# Substitutions in a nanobody against a MerR family regulator

Our target was a MerR family transcriptional regulator from Gammaproteobacteria.

Target sequence: MLSRLISRAIIVASLFLSCSSFAAEYDENTVWIDVRPARDFRKGHIEGAINIFHGDIGHKIFQSITDVFKEVHIYDGNNGTFAGLSLEMLMEMGFQEVINEGGYESLLIKLGLSDN

Starting nanobody, numbered sequentially along the chain: QVQLVESGGGLVQAGGSLRLSCAVSGRTSSIKYAGWFRQAPGKEREFVATIRWRKGSPLYADSVKGRFTISRDTAKNMVFLQMNSLKIEDTALYYCAVAVLRYDSSNPYPTAKWYWGQGTQVTVSS

Folding the sequences together gives this model.
């Protein structure tokens, strides 16, 4: 009984740590930005991502992120074209590490989050 | 590959002005952006201003618009920040920085590499 309670607490803590490890694989220095329209973001997005429409990056980014040393991952709704434009703006504003992750659906496949 | 040396920091009264200068040396032919960033004690390093190297188009943080002016001299490889109407809140270590694009054959997208100076202290007193 006690061993099972400890094992279940460890398993639950491991599951929470796995979920936290899932979230903590970001580390605190990582942020994800979804540059799709808000309607597409509401239909589904990478867990924990911030939605900033690509046309708004330049004037909204510092409302969400103040530290240009954060590692930024950007994705859009298609093939990374708008993520790439957003990357260029963030690079111009001094962000040190910005990664174009491409389109949302291919990103889900890459991350193993697709139902395939 | 690129070295940056800031100068012009110092102690100034609120409402006063300072001009920061930055000399850039090394492989300067590929500079795409130049900028000034600042860090107050206990705070994150924050964007102040950047300028496109060739075009000269500036961007400013909202907190400094109308008070600060970034400029550069591409012939002398210099970056400048004119700071007017200084406030106590502008007290910080000010960093000059430049960005070059890097292309890696294993990556189809270019990345920016930022090079940083060591900073120059600006202290605004009441």
């Amino acid at each position: 009984m006690l061993s099972r309670l400890i094992s279940r607490a460890i398993i639950v803590a491991s599951l929470f740590l796995s979920c936290s490890s899932f979230a903590a694989e970001y580390d605190e220095n990582t942020v994800w930005i979804d540059v799709r329209p808000a309607r597409d973001f509401r239909k589904g997005h990478i867990e924990g991502a911030i939605n900033i429409f690509h046309g708004d990056i330049g004037h909204k980014i510092f409302q969400s992120i103040t530290d240009v040393f954060k590692e930024v991952h950007i994705y859009d709704g298609n093939n990374g074209t708008f993520a790439g434009l957003s990357l260029e703006m963030l690079m111009e504003m001094g962000f040190q590490e910005v990664i174009n992750e491409g389109g949302y659906e291919s990103l889900l496949i890459k991350l193993g989050l697709s139902d395939n | 590959q690129v070295q940056l040396v800031e100068s012009g920091g110092g102690l100034v009264q609120a409402g006063g002005s300072l001009r920061l200068s930055c000399a850039v040396s090394g492989r300067t032919s590929s500079i795409k952006y130049a900028g000034w960033f600042r860090q107050a004690p206990g705070k994150e390093r924050e964007f102040v201003a950047t300028i496109r190297w060739r075009k000269g188009s500036p961007l400013y943080a909202d907190s400094v618009k109308g008070r600060f002016t970034i400029s550069r001299d591409t012939a002398k490889n210099m970056v400048f920040l004119q700071m007017n109407s200084l406030k106590i809140e502008d007290t910080a270590l000010y960093y000059c920085a430049v960005a070059v694009l890097r292309y890696d054959s294993s990556n189809p997208y270019p990345t920016a590499k930022w090079y940083w100076g060591q900073g120059t202290q600006v202290t605004v007193s009441s």

Every structure and outcome here came from a computed prediction of the interface, and none was measured.

## Mutant 1

We began in the binder's CDR2, with L to V at position 59, which was predicted to destabilize the complex greatly. L59 had rested against the target's E92, and with valine the nanobody could not be placed reliably. Perhaps the shorter side chain, branched near the backbone, could not reproduce leucine's fit. The starting design remained the parent sequence.

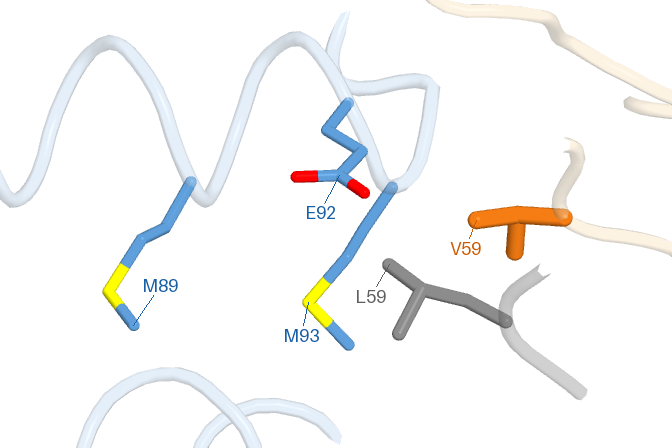
L to V at position 59, with the old side chain gray, the new one orange, and target residues M89, E92 and M93 blue. Here and below, any dashes link polar atoms that lie close in one sampled model; the text follows the consensus of the predictions, so the two can differ.

## Mutant 2

Next came W to N at position 114, in CDR3. This was expected to reduce affinity sharply, and it was dropped. The tryptophan had lain against target G94 and Q96, whereas the mutant had no dependable binding arrangement. Glycine leaves the backbone accessible to a flat ring, and a small polar asparagine probably could not cover that surface.

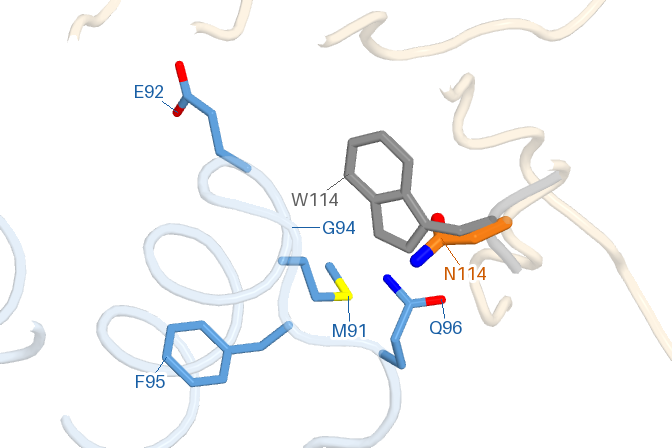
W to N at position 114, overlaid on the parent's pose, with target M91, E92, G94, F95 and Q96.

## Mutant 3

In CDR1, Y to S at position 33 was predicted to destabilize the complex severely. The tyrosine had touched target M91 and E92, and with serine the docking became uncertain. Serine may have offered too little nonpolar surface beside the methionine. The parent sequence stood.

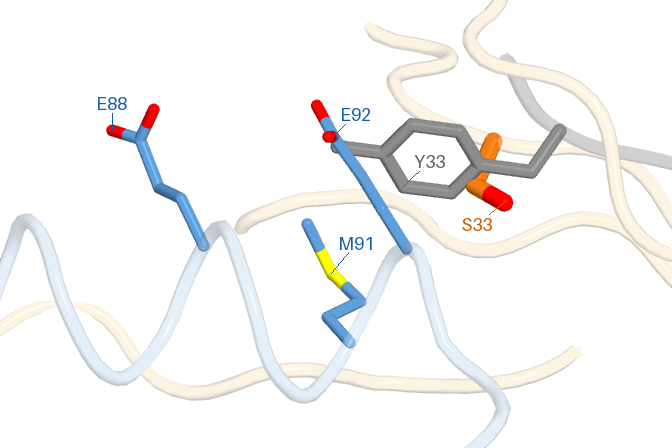
Y to S at position 33, beside target E88, M91 and E92.

## Mutant 4

Back in CDR2, L to K at position 59 was expected to reduce affinity and was not kept. You might think a lysine would welcome leucine's neighbor, target E92, but no reliable pose emerged to support a salt bridge. A nearby opposite charge apparently did not make up for losing leucine's packing.

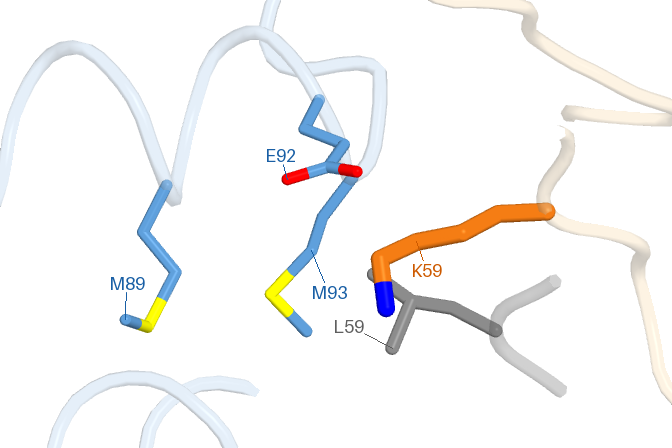
L to K at position 59, near target M89, E92 and M93.

## Mutant 5

What about Y to L at position 109, in CDR3? It was predicted to destabilize the complex, so the parent sequence stayed. The tyrosine had only grazed target N100, yet leucine left the binder without a convincing placement. The aromatic ring may have mattered, although so faint a contact explained little.

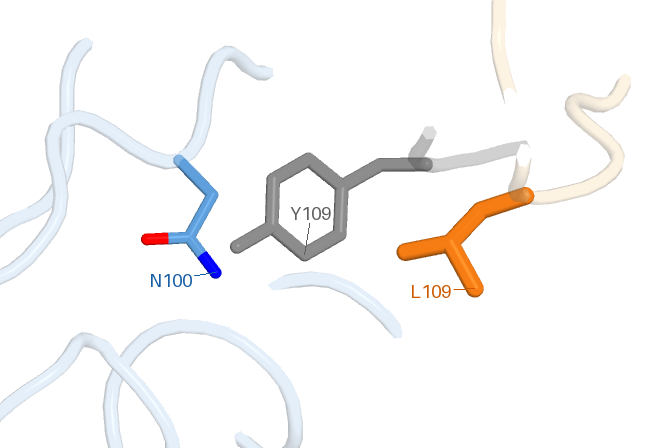
Y to L at position 109, with target N100.

## Mutant 6

With V to L at position 100, also in CDR3, expected affinity was essentially unchanged. Neither side chain touched the target consistently. Elsewhere, binder A112 lost its contact with target M91, at no evident net cost. The substitution was not carried forward.

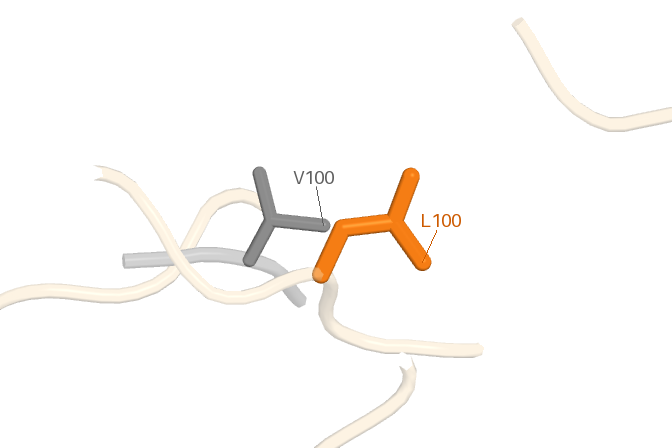
V to L at position 100, with no target residue close enough to draw.

## Mutant 7

Further along that loop, T to F at position 111 was expected to reduce affinity. The threonine had just brushed target M91, and the mutant's position on the target was unresolved. Phenylalanine often pairs well with methionine, but here its bulk may have been hard to accommodate. Threonine stayed.

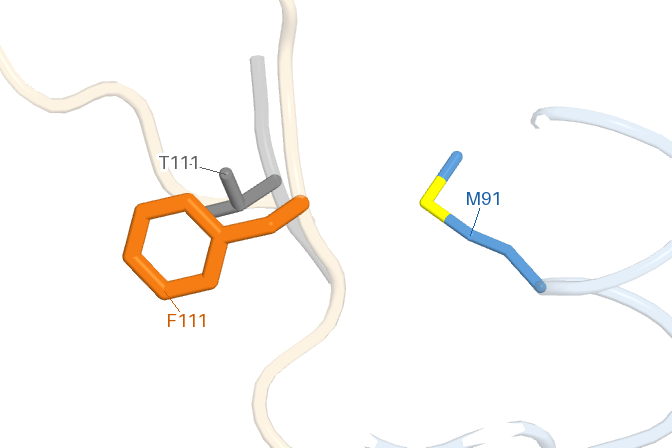
T to F at position 111, with target M91.

## Mutant 8

The substitution of L to Q at position 59 was predicted to destabilize the complex and was set aside. Leucine's contact with target E92 gave way to an uncertain pose. Glutamine can donate hydrogen bonds to a glutamate, but it seemed a poor stand-in for a nonpolar side chain here.

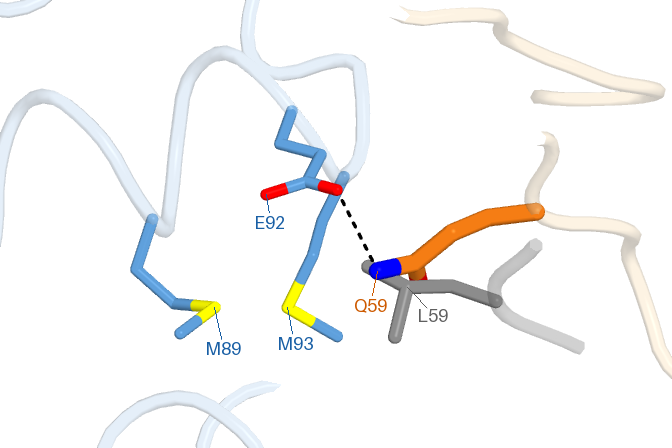
L to Q at position 59, alongside target M89, E92 and M93.

## Mutant 9

Then came L to H at position 59, which was expected to reduce affinity. With a polar ring replacing the leucine next to target E92, no trustworthy arrangement appeared. Taken with valine, lysine and glutamine, this suggested that leucine's shape and hydrophobicity both counted. The parent sequence was still the starting design.

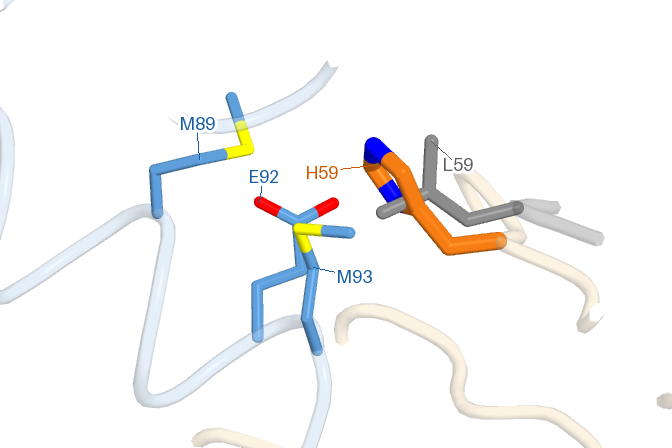
L to H at position 59, with target M89, E92 and M93.

## Mutant 10

A charge reversal in CDR3, R to E at position 102, was predicted to destabilize the complex greatly and was discarded. The arginine had made no persistent contact with the target, so contacts did not explain why the mutant lacked a reliable pose. An altered loop shape or repulsion from the acidic target could have contributed.

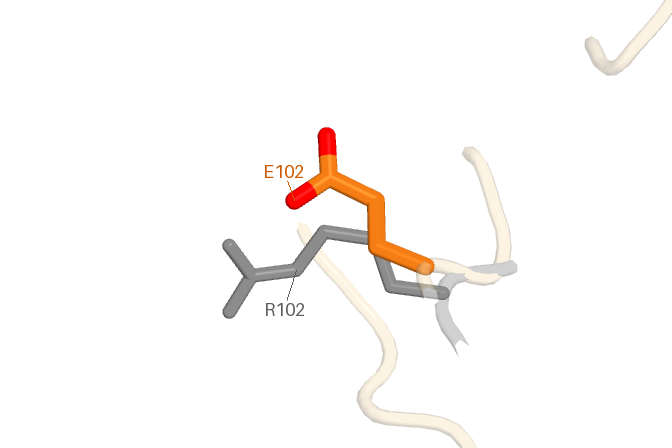
R to E at position 102, overlaid on the parent's pose, with no target residue near enough to show.

## Mutant 11

Returning to CDR1, Y to V at position 33 was expected to enhance affinity. Valine kept tyrosine's contacts with target M91 and E92, but the nanobody shifted. Binder K32 and A99 now met target M91, and binder L59 reached target M93. In the framework, F37 and F47 lost contact with target M93, and E44 stopped packing against target D67.

Why would valine differ from serine? Plausibly it was compact enough to let the loops settle around the methionine while still offering nonpolar surface. This mutant became the parent sequence.

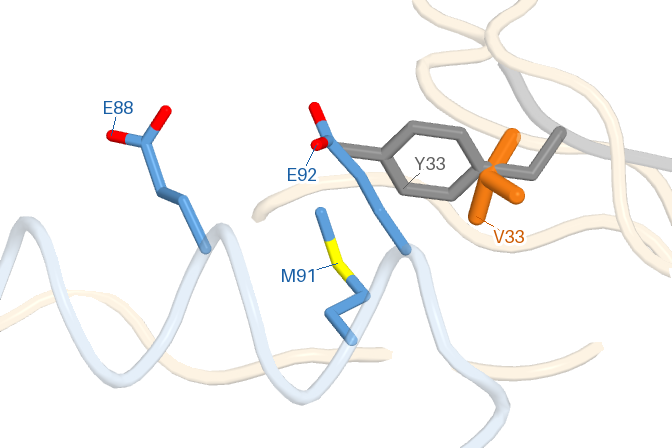
Y to V at position 33, beside target E88, M91 and E92.

## Mutant 12

Next door, K to R at position 32 was predicted to stabilize the complex. Lysine had leaned on target M91; arginine kept that contact and added salt bridges to target E88 and E92. Its broad, positively charged end suited acidic residues one helical turn apart, which may have explained the gain in this background. R32 joined the parent sequence.

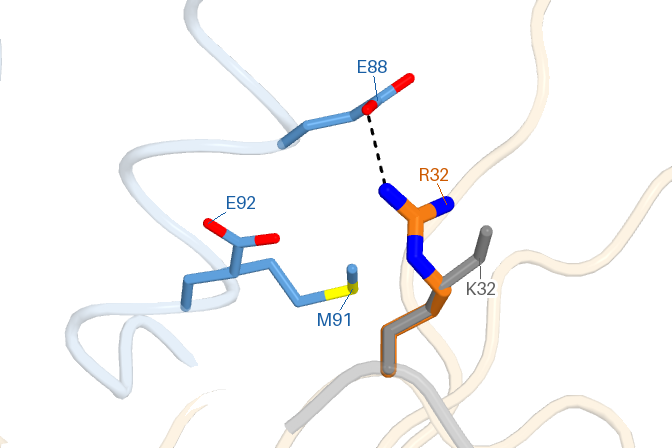
K to R at position 32, with target E88, M91 and E92.

## Mutant 13

In CDR3, L to I at position 101 was expected to reduce affinity substantially. Leucine had contacted target E88 and M91, while isoleucine retained only M91. Binder Y109 also lost a hydrogen bond that it had by then formed with the backbone of target N79. These side chains are isomers, so moving the branch point was apparently enough to disturb the loop's fit. Leucine stayed.

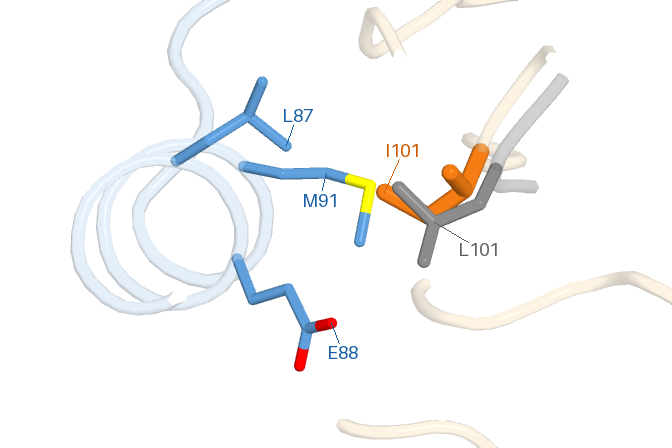
L to I at position 101, near target L87, E88 and M91.

## Mutant 14

The next substitution, A to V at position 112, was predicted to stabilize the complex. Alanine had touched target M91, and valine reached target L87 as well. The added methyl groups probably covered more of the hydrophobic patch on that helix. V112 entered the parent sequence alongside R32 and V33.

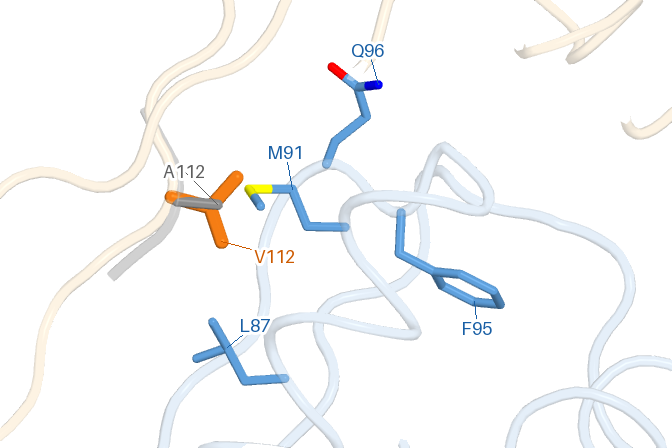
A to V at position 112, with target L87, M91, F95 and Q96.

## Mutant 15

In CDR2, T to H at position 50 was expected to reduce affinity sharply and was not retained. Threonine had formed a hydrogen bond to the backbone of target E92, and with histidine the binder had no well-defined placement. Histidine can form hydrogen bonds too, but its ring probably did not fit so close to the target's main chain.

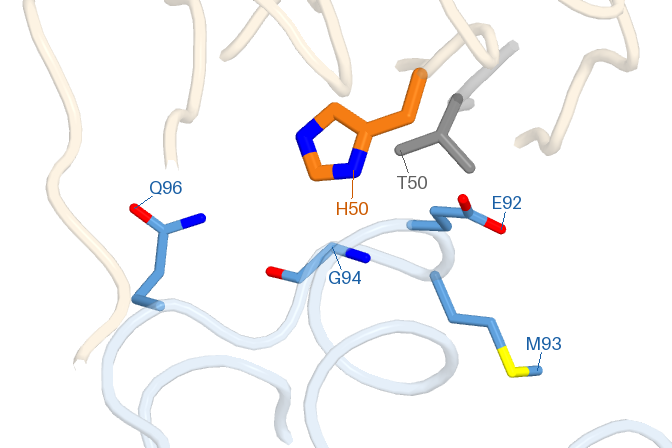
T to H at position 50, with target E92, M93, G94 and Q96.

## Mutant 16

For Y to F at position 109, the predicted stability of the complex stayed about the same. Removing the hydroxyl cost the hydrogen bond to the backbone of target N79, but the ring packed against that residue and still met target G80, N100 and G102. Together with the earlier leucine mutant, this suggested that the ring mattered more than its hydroxyl. The parent sequence kept tyrosine.

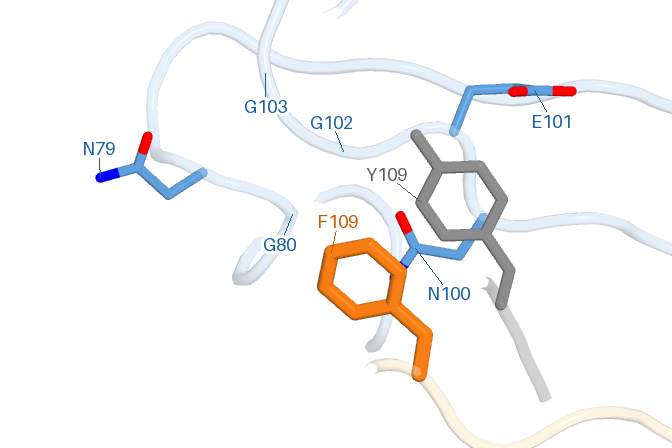
Y to F at position 109, among target residues including N79, G80, N100 and G102.

## Mutant 17

We then came to T to Y at position 50, which was predicted to destabilize the complex severely. Where threonine had bonded to the backbone of target E92, tyrosine yielded no credible docking. As with histidine, the likely trouble was a large ring in a tight space, and threonine remained.

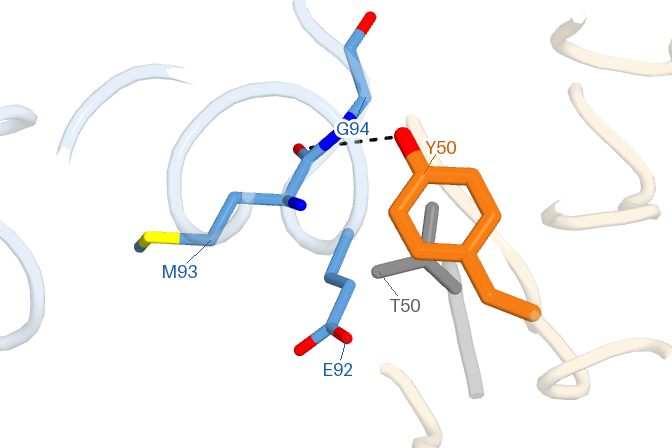
T to Y at position 50, beside target E92, M93 and G94.

## Mutant 18

The reversion of R to K at position 32 was expected to leave affinity about where it was. Lysine held the contact with target M91 but lost the salt bridges to target E88 and E92. That tempered the earlier lesson: with binder V112 now present, those bridges seemed dispensable, though the contacts did not reveal why. Arginine was retained.

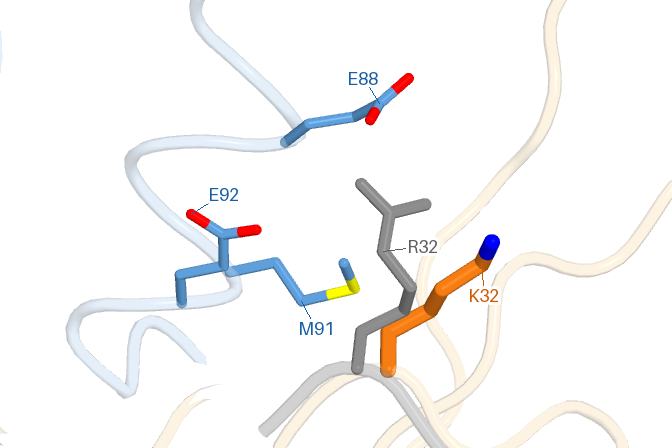
R to K at position 32, with target E88, M91 and E92.

## What the predictions favored

The best design overall was mutant 14, combining K to R at position 32, Y to V at position 33 and A to V at position 112. Together, these substitutions were expected to enhance affinity greatly over the start, and the interface was modelled with confidence.

Final sequence: QVQLVESGGGLVQAGGSLRLSCAVSGRTSSIRVAGWFRQAPGKEREFVATIRWRKGSPLYADSVKGRFTISRDTAKNMVFLQMNSLKIEDTALYYCAVAVLRYDSSNPYPTVKWYWGQGTQVTVSS

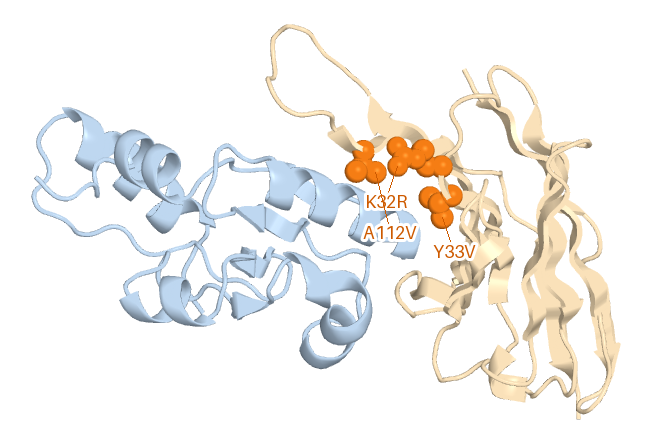
The whole final complex, with the target pale blue, the binder pale orange, and side chains that differ from the start as orange spheres.

So what did this target want? The predictions favored closely fitted nonpolar side chains around its M91, supplied by binder V33, A99, L101 and V112. Beside them, binder R32 paired with target E88 and E92, although lysine served about as well in the final background.

In CDR2, they favored the small, hydrogen-bonding T50 against the target's backbone, and L59, which ended up against target F62 and M93. In CDR3, they favored aromatic surface: tyrosine or phenylalanine at 109, and W114 along target G94 to Q96. Binder R52 formed a salt bridge with target E92, and framework F37, R45 and W116 met target F69, but those positions went untested.

The predictions argued against bulky rings at binder positions 50 and 111, serine at 33, asparagine at 114, leucine at 109 and glutamate at 102. They also favored leaving the leucines at 59 and 101 alone, since even similar side chains that branched closer to the backbone were expected to reduce affinity greatly.